Student: The target is the ribonuclease VapC from Acidimicrobiia.

Target sequence: MSLVLDASAAVELVLGRPGLARLLLGEELHVPAHFDVEVVAALRGVQIRGEASAEDVERARNAFRQVVVVRHWATLLVGRAWDLRDAITIQDGAYVALAEGLGCALVTTDVRLERSASGLVPIVTPDS

Starting minibinder: SKYDYPPGPPSEQAQARRDLEAAEAGLARYKREHPGAPDDERAVQYHQLQVNLAELEVEAVER

The predicted pose of the binder on its target:
């Protein structure tokens, strides 16, 4: 089956959160094209804020290169993201639009995205 | 420190190892049934993803 993976969940996945990879087993993972930049930028922030060691961040960067995903062009997603712009950022709206278009759940660990996307698409979190 | 997760209990560690064995067997089976399938074929990449996810879970729960 398919899941849309947001950057927050991908960051926690490659930083070794137990149970998160297990939620994704057996699934095909789908992302908008800006996903890669978001994950790498987030990992840089984790290191700068001292939230993980430089060694752990480097290991996470290596692991991230191994996570195979299906990438979708933004031009397919921005119309719906625009429609959602009053409640959701354009960047996050692309994830929601992709999950809507695929008829599948969105995996996130970001409480704000979970809250804003709830009721539009099914949400999967490691906490629920 | 924010991402310093504790290891998982023995039952989750054992499950992670079984999932890894199953993912590895699935990839090997696919390659036997489709000899010559290129590494960038979507189905090969799907099976490789399952192995990589299972490896990540083992690493996460056995820290």
């Amino acid at each position: 089956m398919s899941l849309v993976l947001d950057a927050s969940a991908a960051v926690e996945l490659v930083l070794g959160r137990p149970g998160l990879a297990r939620l994704l087993l057996g699934e095909e993972l789908h992302v908008p094209a800006h996903f890669d930049v978001e994950v790498v930028a987030a990992l840089r922030g984790v290191q700068i804020r001292g939230e993980a060691s430089a060694e752990d961040v480097e290991r996470a960067r290596n692991a991230f290169r191994q996570v195979v995903v299906v990438r979708h062009w933004a031009t397919l997603l921005v119309g719906r993201a625009w429609d959602l712009r009053d409640a959701i950022t354009i960047q996050d709206g692309a994830y929601v639009a992709l999950a809507e278009g695929l008829g599948c759940a969105l995996v996130t660990t970001d409480v704000r995205l979970e809250r804003s996307a709830s009721g539009l698409v099914p949400i999967v979190t490691p906490d629920s | 420190s924010k991402y310093d997760y504790p290891p998982g209990p023995p039952s989750e560690q054992a499950q992670a190892r079984r999932d890894l064995e199953a993912a590895e067997a699935g990839l090997a089976r696919y390659k036997r049934e489709h000899p010559g399938a290129p590494d960038d074929e979507r189905a090969v990449q799907y099976h490789q993803l399952q192995v990589n996810l299972a490896e990540l879970e083992v690493e996460a729960v056995e820290r």

All structures and outcomes here are computed predictions, untested by experiment.

The first mutant combines p.Gln15Tyr, p.Leu53Trp and p.Ala54Ile in the binder's helices. Gln15 has no stable contact, Leu53 rests against target Leu13, Ala21, Leu24 and Leu25, and Ala54 grazes Leu25. What happens?

Tutor: Computed binding goes down sharply, and no reliable placement emerges. Tryptophan may be too bulky for that hydrophobic patch, but the replacements are not separated.

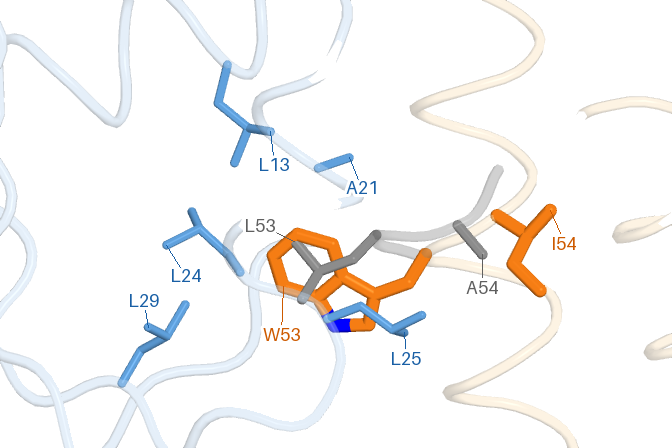
Binder replacements p.Leu53Trp and p.Ala54Ile near target Leu13, Ala21, Leu24 and Leu25, with old side chains gray, new ones orange and target residues blue. These views use one predicted model apiece and draw its polar contacts as dashes; a bond that most other predictions lack is treated as absent in the text.

Student: What about p.Arg42Ser, p.Ala54Gln and p.Leu56Ala, all in helix 2? Arg42 forms a salt bridge with target Glu28 and touches Val70, Ala54 skims Leu25, and Leu56 meets Leu13.

Tutor: They are predicted to diminish binding greatly, leaving the docking uncertain. Losing both a charge pair and a hydrophobic contact is a plausible cause.

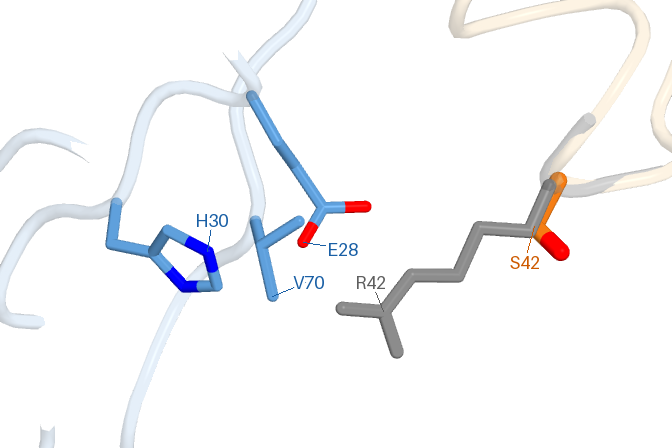
Replacement p.Arg42Ser, overlaid on the earlier pose, near target Glu28, His30 and Val70.

Student: And p.Leu49Tyr, p.Ala54Val and p.Val61Leu? On that helix, Leu49 lies against target Leu29, Val67 and Val68, Ala54 brushes Leu25, and Val61 touches Pro18.

Tutor: This mutant is far inferior by the score. Tyr49 keeps the same partners and Val54 presses on Leu25, but Leu61 hardly reaches Pro18, and binder Gln45 leaves target Val68. The larger side chains may shift the helix.

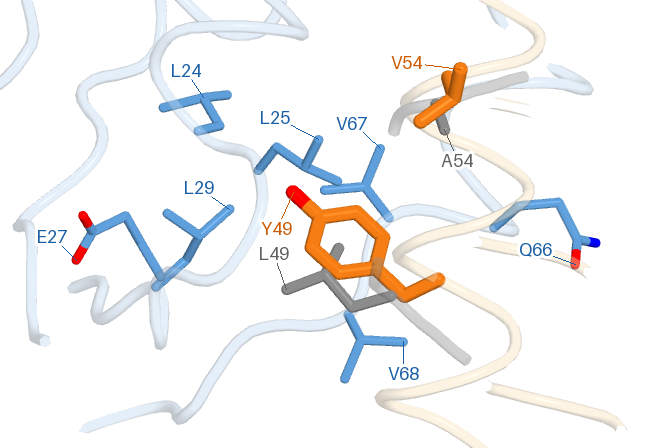
Replacements p.Leu49Tyr and p.Ala54Val near target Leu25, Leu29, Val67 and Val68.

Student: How does p.Gln50Arg fare alone? Gln50, in helix 2, hydrogen-bonds to the target backbone at Gly26 and Glu27.

Tutor: Computed binding drops steeply, with no dependable pose. A neutral amide probably fits this target loop better than a long, charged side chain.

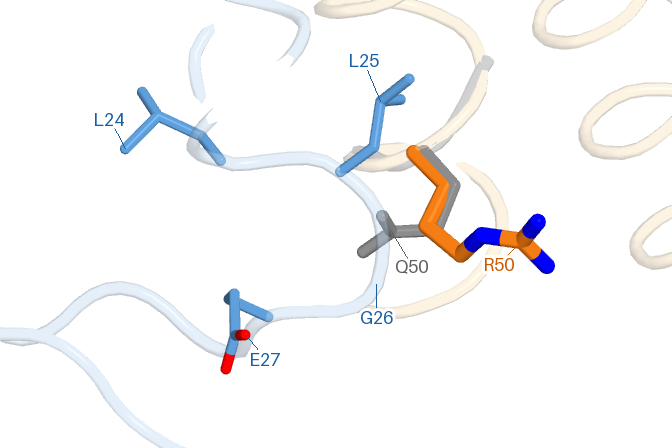
Replacement p.Gln50Arg, overlaid on the earlier pose, near target Gly26 and Glu27.

Student: Next come p.Tyr5Thr, p.Arg42Tyr and p.Leu53Val. Tyr5, in the binder's opening loop, hydrogen-bonds to target Glu12 and covers Gly16, Arg17 and Pro18. Arg42 pairs with Glu28, and Leu53 sits on the patch around Leu24.

Tutor: The mutant is much inferior by the score and has no convincing placement. It gives up an aromatic ring, a positive charge and some hydrophobic reach, and any of these could matter.

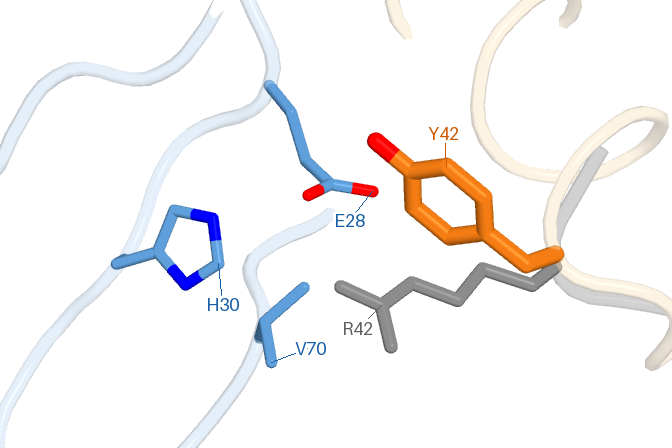
Replacement p.Arg42Tyr, overlaid on the earlier pose, near target Glu28, His30 and Val70.

Student: What does p.Ala22Glu do? Ala22, in helix 1, has no lasting contact with the target.

Tutor: It is predicted to boost binding, and this mutant becomes the current lead. Glu22 makes no lasting contact either, and binder Tyr5 loses its hydrogen bond to target Glu12, so the contacts do not explain the gain.

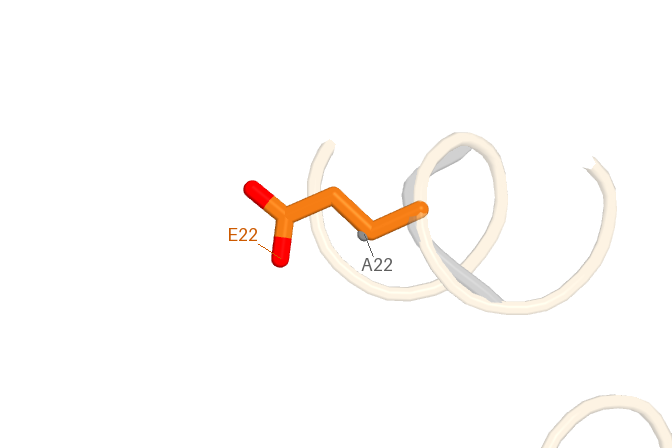
Replacement p.Ala22Glu, with no target residue near enough to draw.

Student: With Glu22 carried forward, what about p.Gln45Tyr? Gln45, in helix 2, leans on target Val68.

Tutor: Computed binding goes down a long way. Tyr45 still touches Val68, and binder Asp19 gains a salt bridge with target Arg22, but binder Tyr46 and Leu49 lose target Glu27 and Val67, respectively. The ring may unsettle its neighbours.

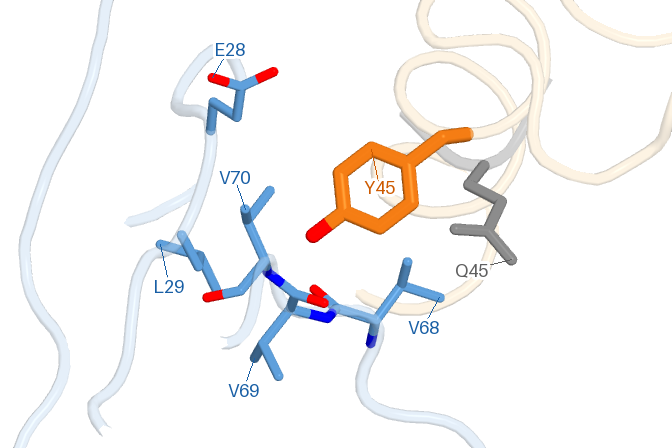
Replacement p.Gln45Tyr near target Val68 and Val70.

Student: And p.Tyr3Leu? In the opening loop, Tyr3 nestles against target Leu15, Val46 and Glu51.

Tutor: It is predicted to diminish binding. Leu3 retains only Glu51, so the longer ring seems necessary to reach the hydrophobic residues. A new salt bridge from binder Glu57 to target Arg22 does not compensate.

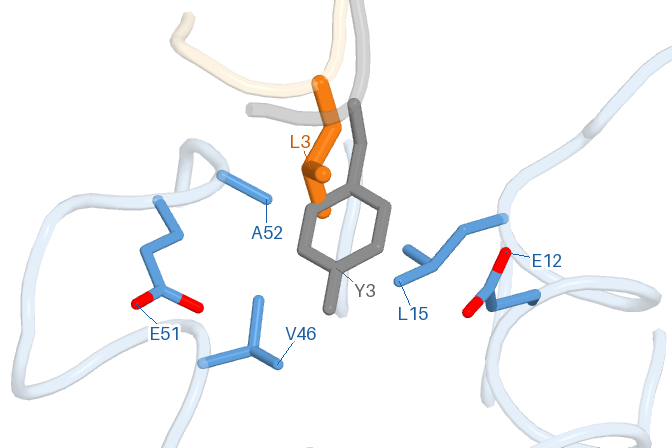
Replacement p.Tyr3Leu near target Leu15, Val46 and Glu51.

Student: What does p.Gln50Lys make of the position that bonds to the backbone of target Gly26 and Glu27?

Tutor: Computed binding falls heavily. Lys50 loses those bonds and touches target Leu76 instead. As with arginine, a long cation seems a poor substitute for the amide.

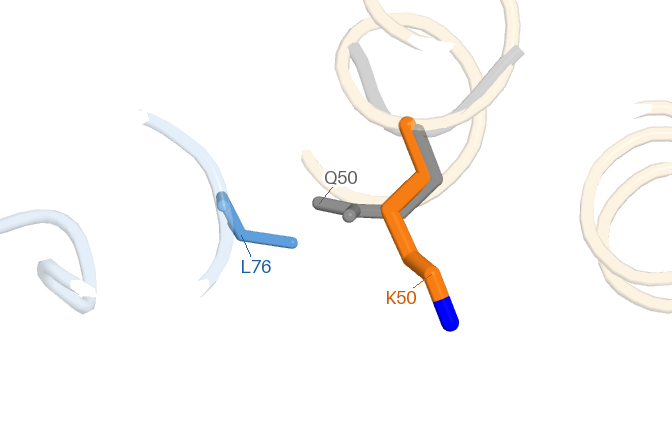
Replacement p.Gln50Lys near target Leu76, with the old binder overlaid on the new pose.

Student: Now take p.Ser1Asn, p.Tyr46Phe and p.Leu49Asn. Ser1, at the binder's tip, hydrogen-bonds to the backbone of target Glu51. Tyr46 bonds to that of Gly26 and touches Glu27, while Leu49 meets Leu29, Val67 and Val68.

Tutor: This mutant is superior by the score and becomes the current lead. Asn1 only skims the target, Phe46 lies across Gly26, Glu27 and Glu28, and Asn49 hydrogen-bonds to the backbone of Val68. Binder Tyr5 regains its bond to target Glu12, although binder Leu53 loses some packing. An amide suits an exposed strand backbone, so Asn49 may help, but its effect is not isolated.

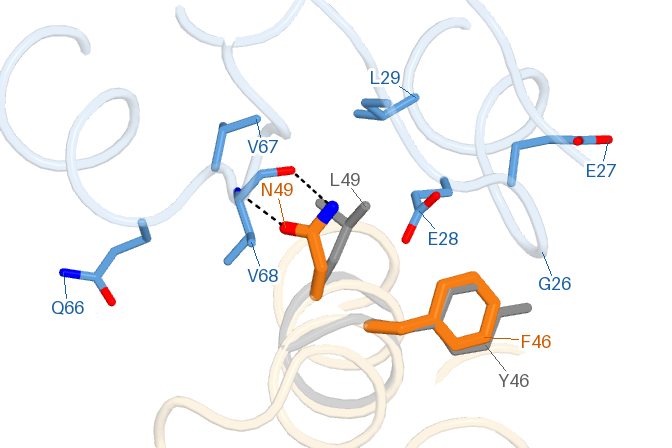
Replacements p.Leu49Asn and p.Tyr46Phe near target Gly26, Glu27, Glu28 and Val68.

Student: From that lead, what about p.Lys2Gln, p.Arg42Trp and p.Glu57Asp? Lys2 pairs backbone to backbone with target Glu51, and Arg42 bridges to Glu28. Glu57, in helix 2, bonds to the backbone of Gly19 and Ala21.

Tutor: They are predicted to diminish binding severely. Gln2 keeps its pairing, Trp42 makes a neutral hydrogen bond to Glu28, and the shorter Asp57 trades its backbone bonds for a salt bridge with target Arg22. Either of the latter exchanges could be costly.

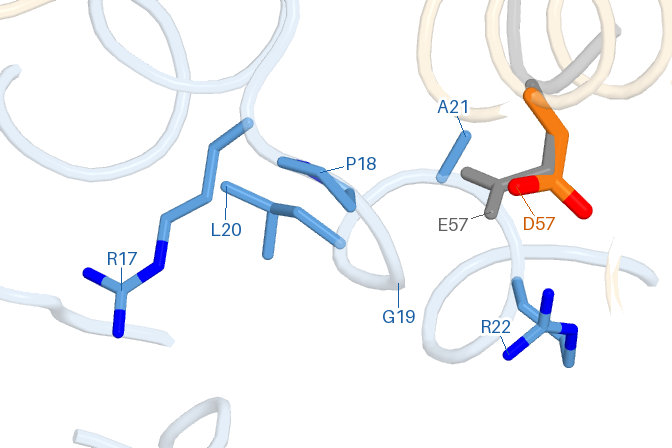
Replacement p.Glu57Asp near target Gly19, Ala21 and Arg22.

Student: What if p.Phe46Tyr restores the hydroxyl to the ring lying over target Gly26, Glu27 and Glu28?

Tutor: Computed binding is about the same, and the lead keeps Phe46. The hydrogen bond to Gly26 returns to no clear benefit, suggesting that the ring's packing matters more.

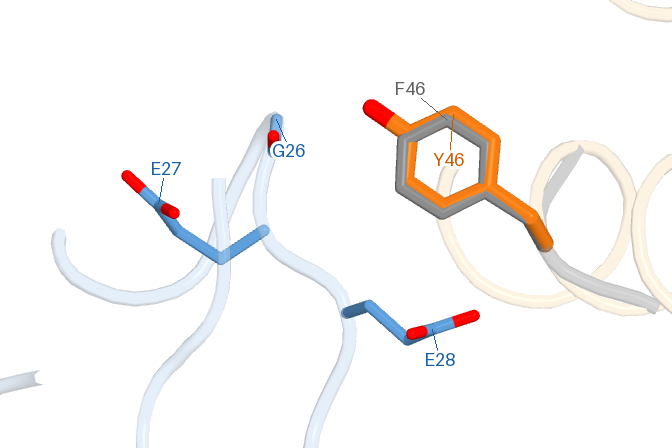
Replacement p.Phe46Tyr near target Gly26, Glu27 and Glu28.

Student: And p.Tyr5Phe? Tyr5 bonds to target Glu12 and covers Gly16, Arg17 and Pro18.

Tutor: It is comparable by the score, so Tyr5 stays. Phe5 covers the same loop without the hydrogen bond, so this hydroxyl also looks dispensable.

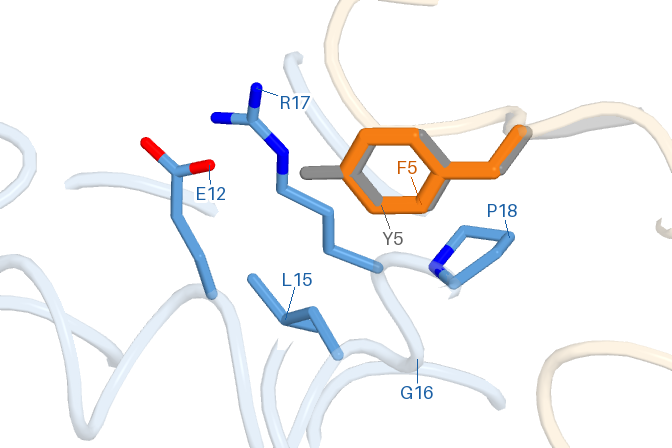
Replacement p.Tyr5Phe near target Glu12, Gly16, Arg17 and Pro18.

Student: Consider p.Arg42Met, p.Ala54Met and p.Arg63Glu. Arg42 pairs with target Glu28, and Ala54 grazes Leu25. Arg63, at the binder's end, bonds to the backbone of Leu15 but sits near the similarly charged Arg59.

Tutor: Computed binding goes down markedly. Glu63 forms a salt bridge with Arg59 and Met54 meets Ala21 and Leu25, but Met42 scarcely reaches Glu28. The new contacts may not repay the lost Arg42 bridge, though the other replacements could also hurt.

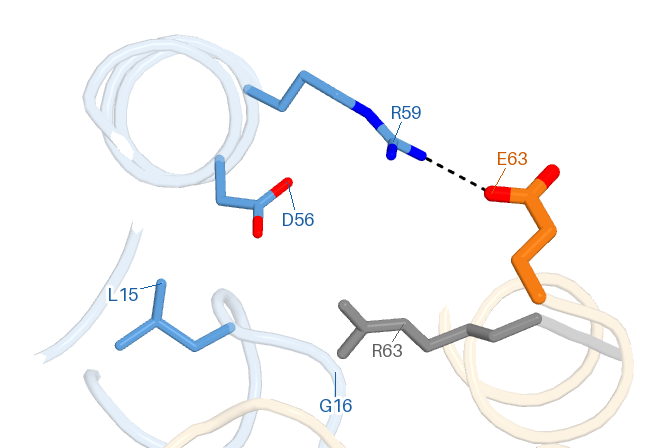
Replacement p.Arg63Glu near target Leu15 and Arg59.

Student: What about p.Asn1Gly? Asn1 lightly brushes target Glu51, Ala52 and Ser53.

Tutor: Predicted binding is essentially unchanged, and Asn1 remains. Gly1 just grazes Glu51, so the asparagine side chain probably contributes little.

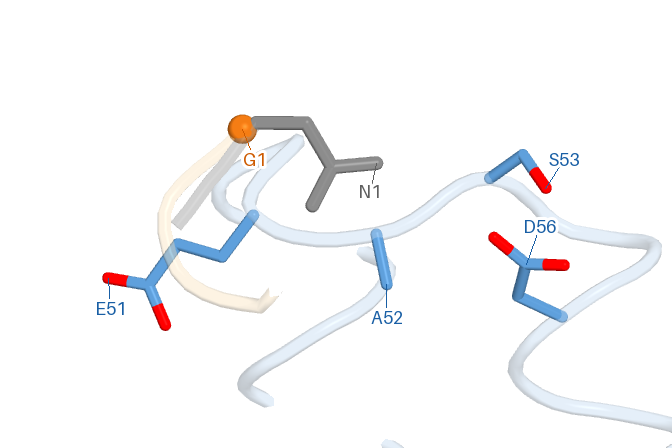
Replacement p.Asn1Gly near target Glu51, Ala52 and Ser53.

Student: And p.Tyr5Ile, p.Arg42Phe and p.Glu57Lys? Tyr5 covers the target loop around Pro18, Arg42 pairs with Glu28, and Glu57 bonds to the Gly19 and Ala21 backbone beside Arg22.

Tutor: The mutant is far inferior by the score, and its position on the target is unresolved. A ring and a salt bridge are removed, and lysine might repel target Arg22, but the blame cannot be divided.

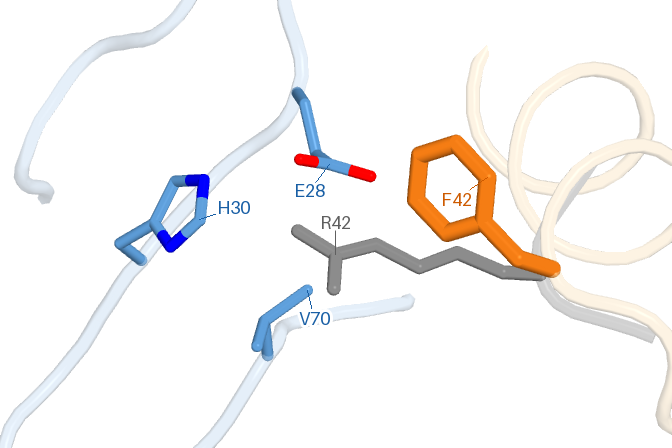
Replacement p.Arg42Phe, overlaid on the earlier pose, near target Glu28, His30 and Val70.

Student: How do p.Lys2Thr, p.Gln45Leu and p.Glu57Met fare? Lys2 pairs with the backbone of target Glu51, Gln45 touches Val68, and Glu57 bonds to Gly19 and Ala21.

Tutor: Computed binding goes down. Thr2 loses the pairing, Leu45 hardly touches Val68, and Met57 rests against Ala21, Arg22 and Leu25 without hydrogen bonds. Nonpolar contact may not replace the carboxylate's hold on that backbone.

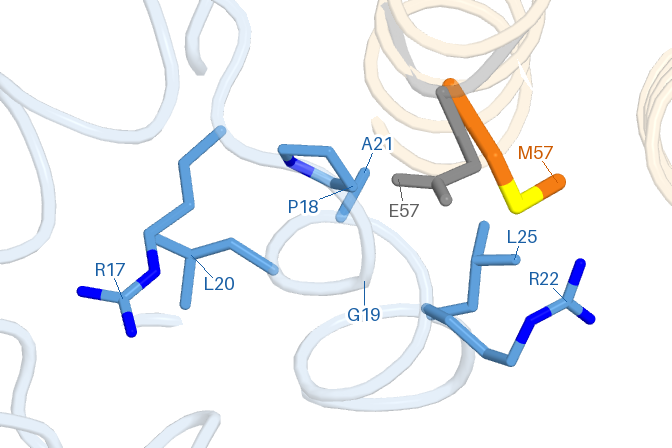
Replacement p.Glu57Met near target Gly19, Ala21, Arg22 and Leu25.

Student: What does p.Lys2Pro do to the backbone pairing of Lys2 with target Glu51?

Tutor: Predicted binding holds about level, so Lys2 stays. Proline has no backbone NH, and both it and binder Tyr3 lose their hydrogen bonds to Glu51. Pro2 still touches that residue, and binder Asn1 now bonds to its backbone, perhaps compensating.

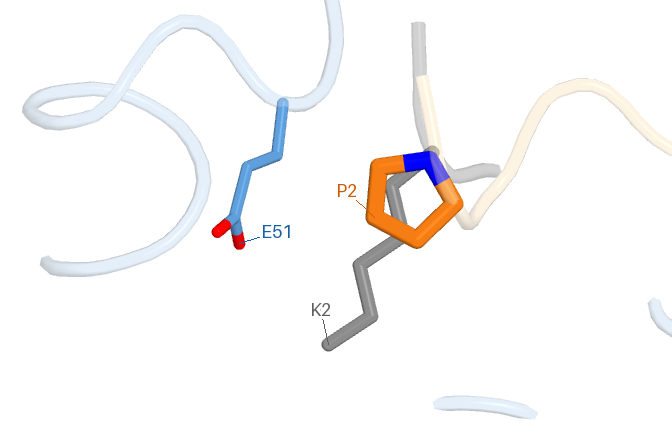
Replacement p.Lys2Pro beside target Glu51.

Student: Which design is best overall?

Tutor: The one carrying p.Ser1Asn, p.Ala22Glu, p.Tyr46Phe and p.Leu49Asn. It is far superior to the start by the score, with a confidently predicted interface.

Its sequence is: NKYDYPPGPPSEQAQARRDLEEAEAGLARYKREHPGAPDDERAVQFHQNQVNLAELEVEAVER

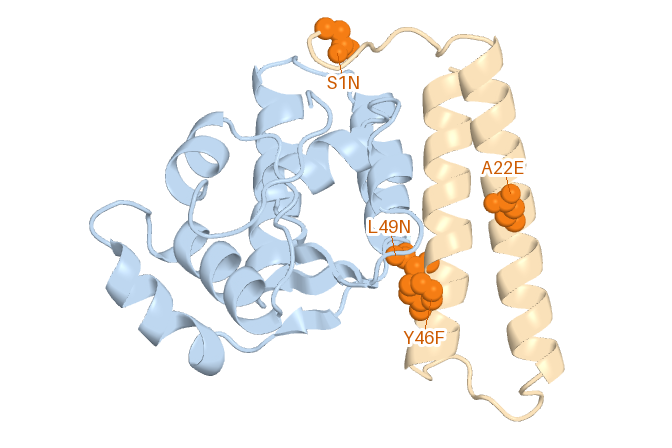
The whole final complex, with the target pale blue, the binder pale orange and side chains that differ from the start as orange spheres.

Student: So what does this target want from a binder?

Tutor: The predictions favor aromatic rings in the opening loop: Tyr3 against target Leu15 and Val46, and tyrosine or phenylalanine at position 5 over Gly16 to Pro18. Either ring also serves at position 46, across target Gly26 to Glu28.

Along helix 2, they favor polar side chains that bond to the target's backbone: Gln50 at Gly26 and, less certainly, Asn49 at Val68 and Glu57 at Gly19 and Ala21. Leu53 and Leu56 supply hydrophobic contact with target Leu24 and Leu13. Arg42 opposite target Glu28 looks worth keeping, since every mutant lacking it fares much worse, although all carry other replacements. Positions 1 and 2 appear more tolerant, and Glu22 is favored for reasons the contacts leave open.

The predictions argue against arginine or lysine at position 50, tyrosine at 45 and leucine at 3. They also discourage trading established contacts for a new salt bridge, which is no guarantee of stronger computed binding.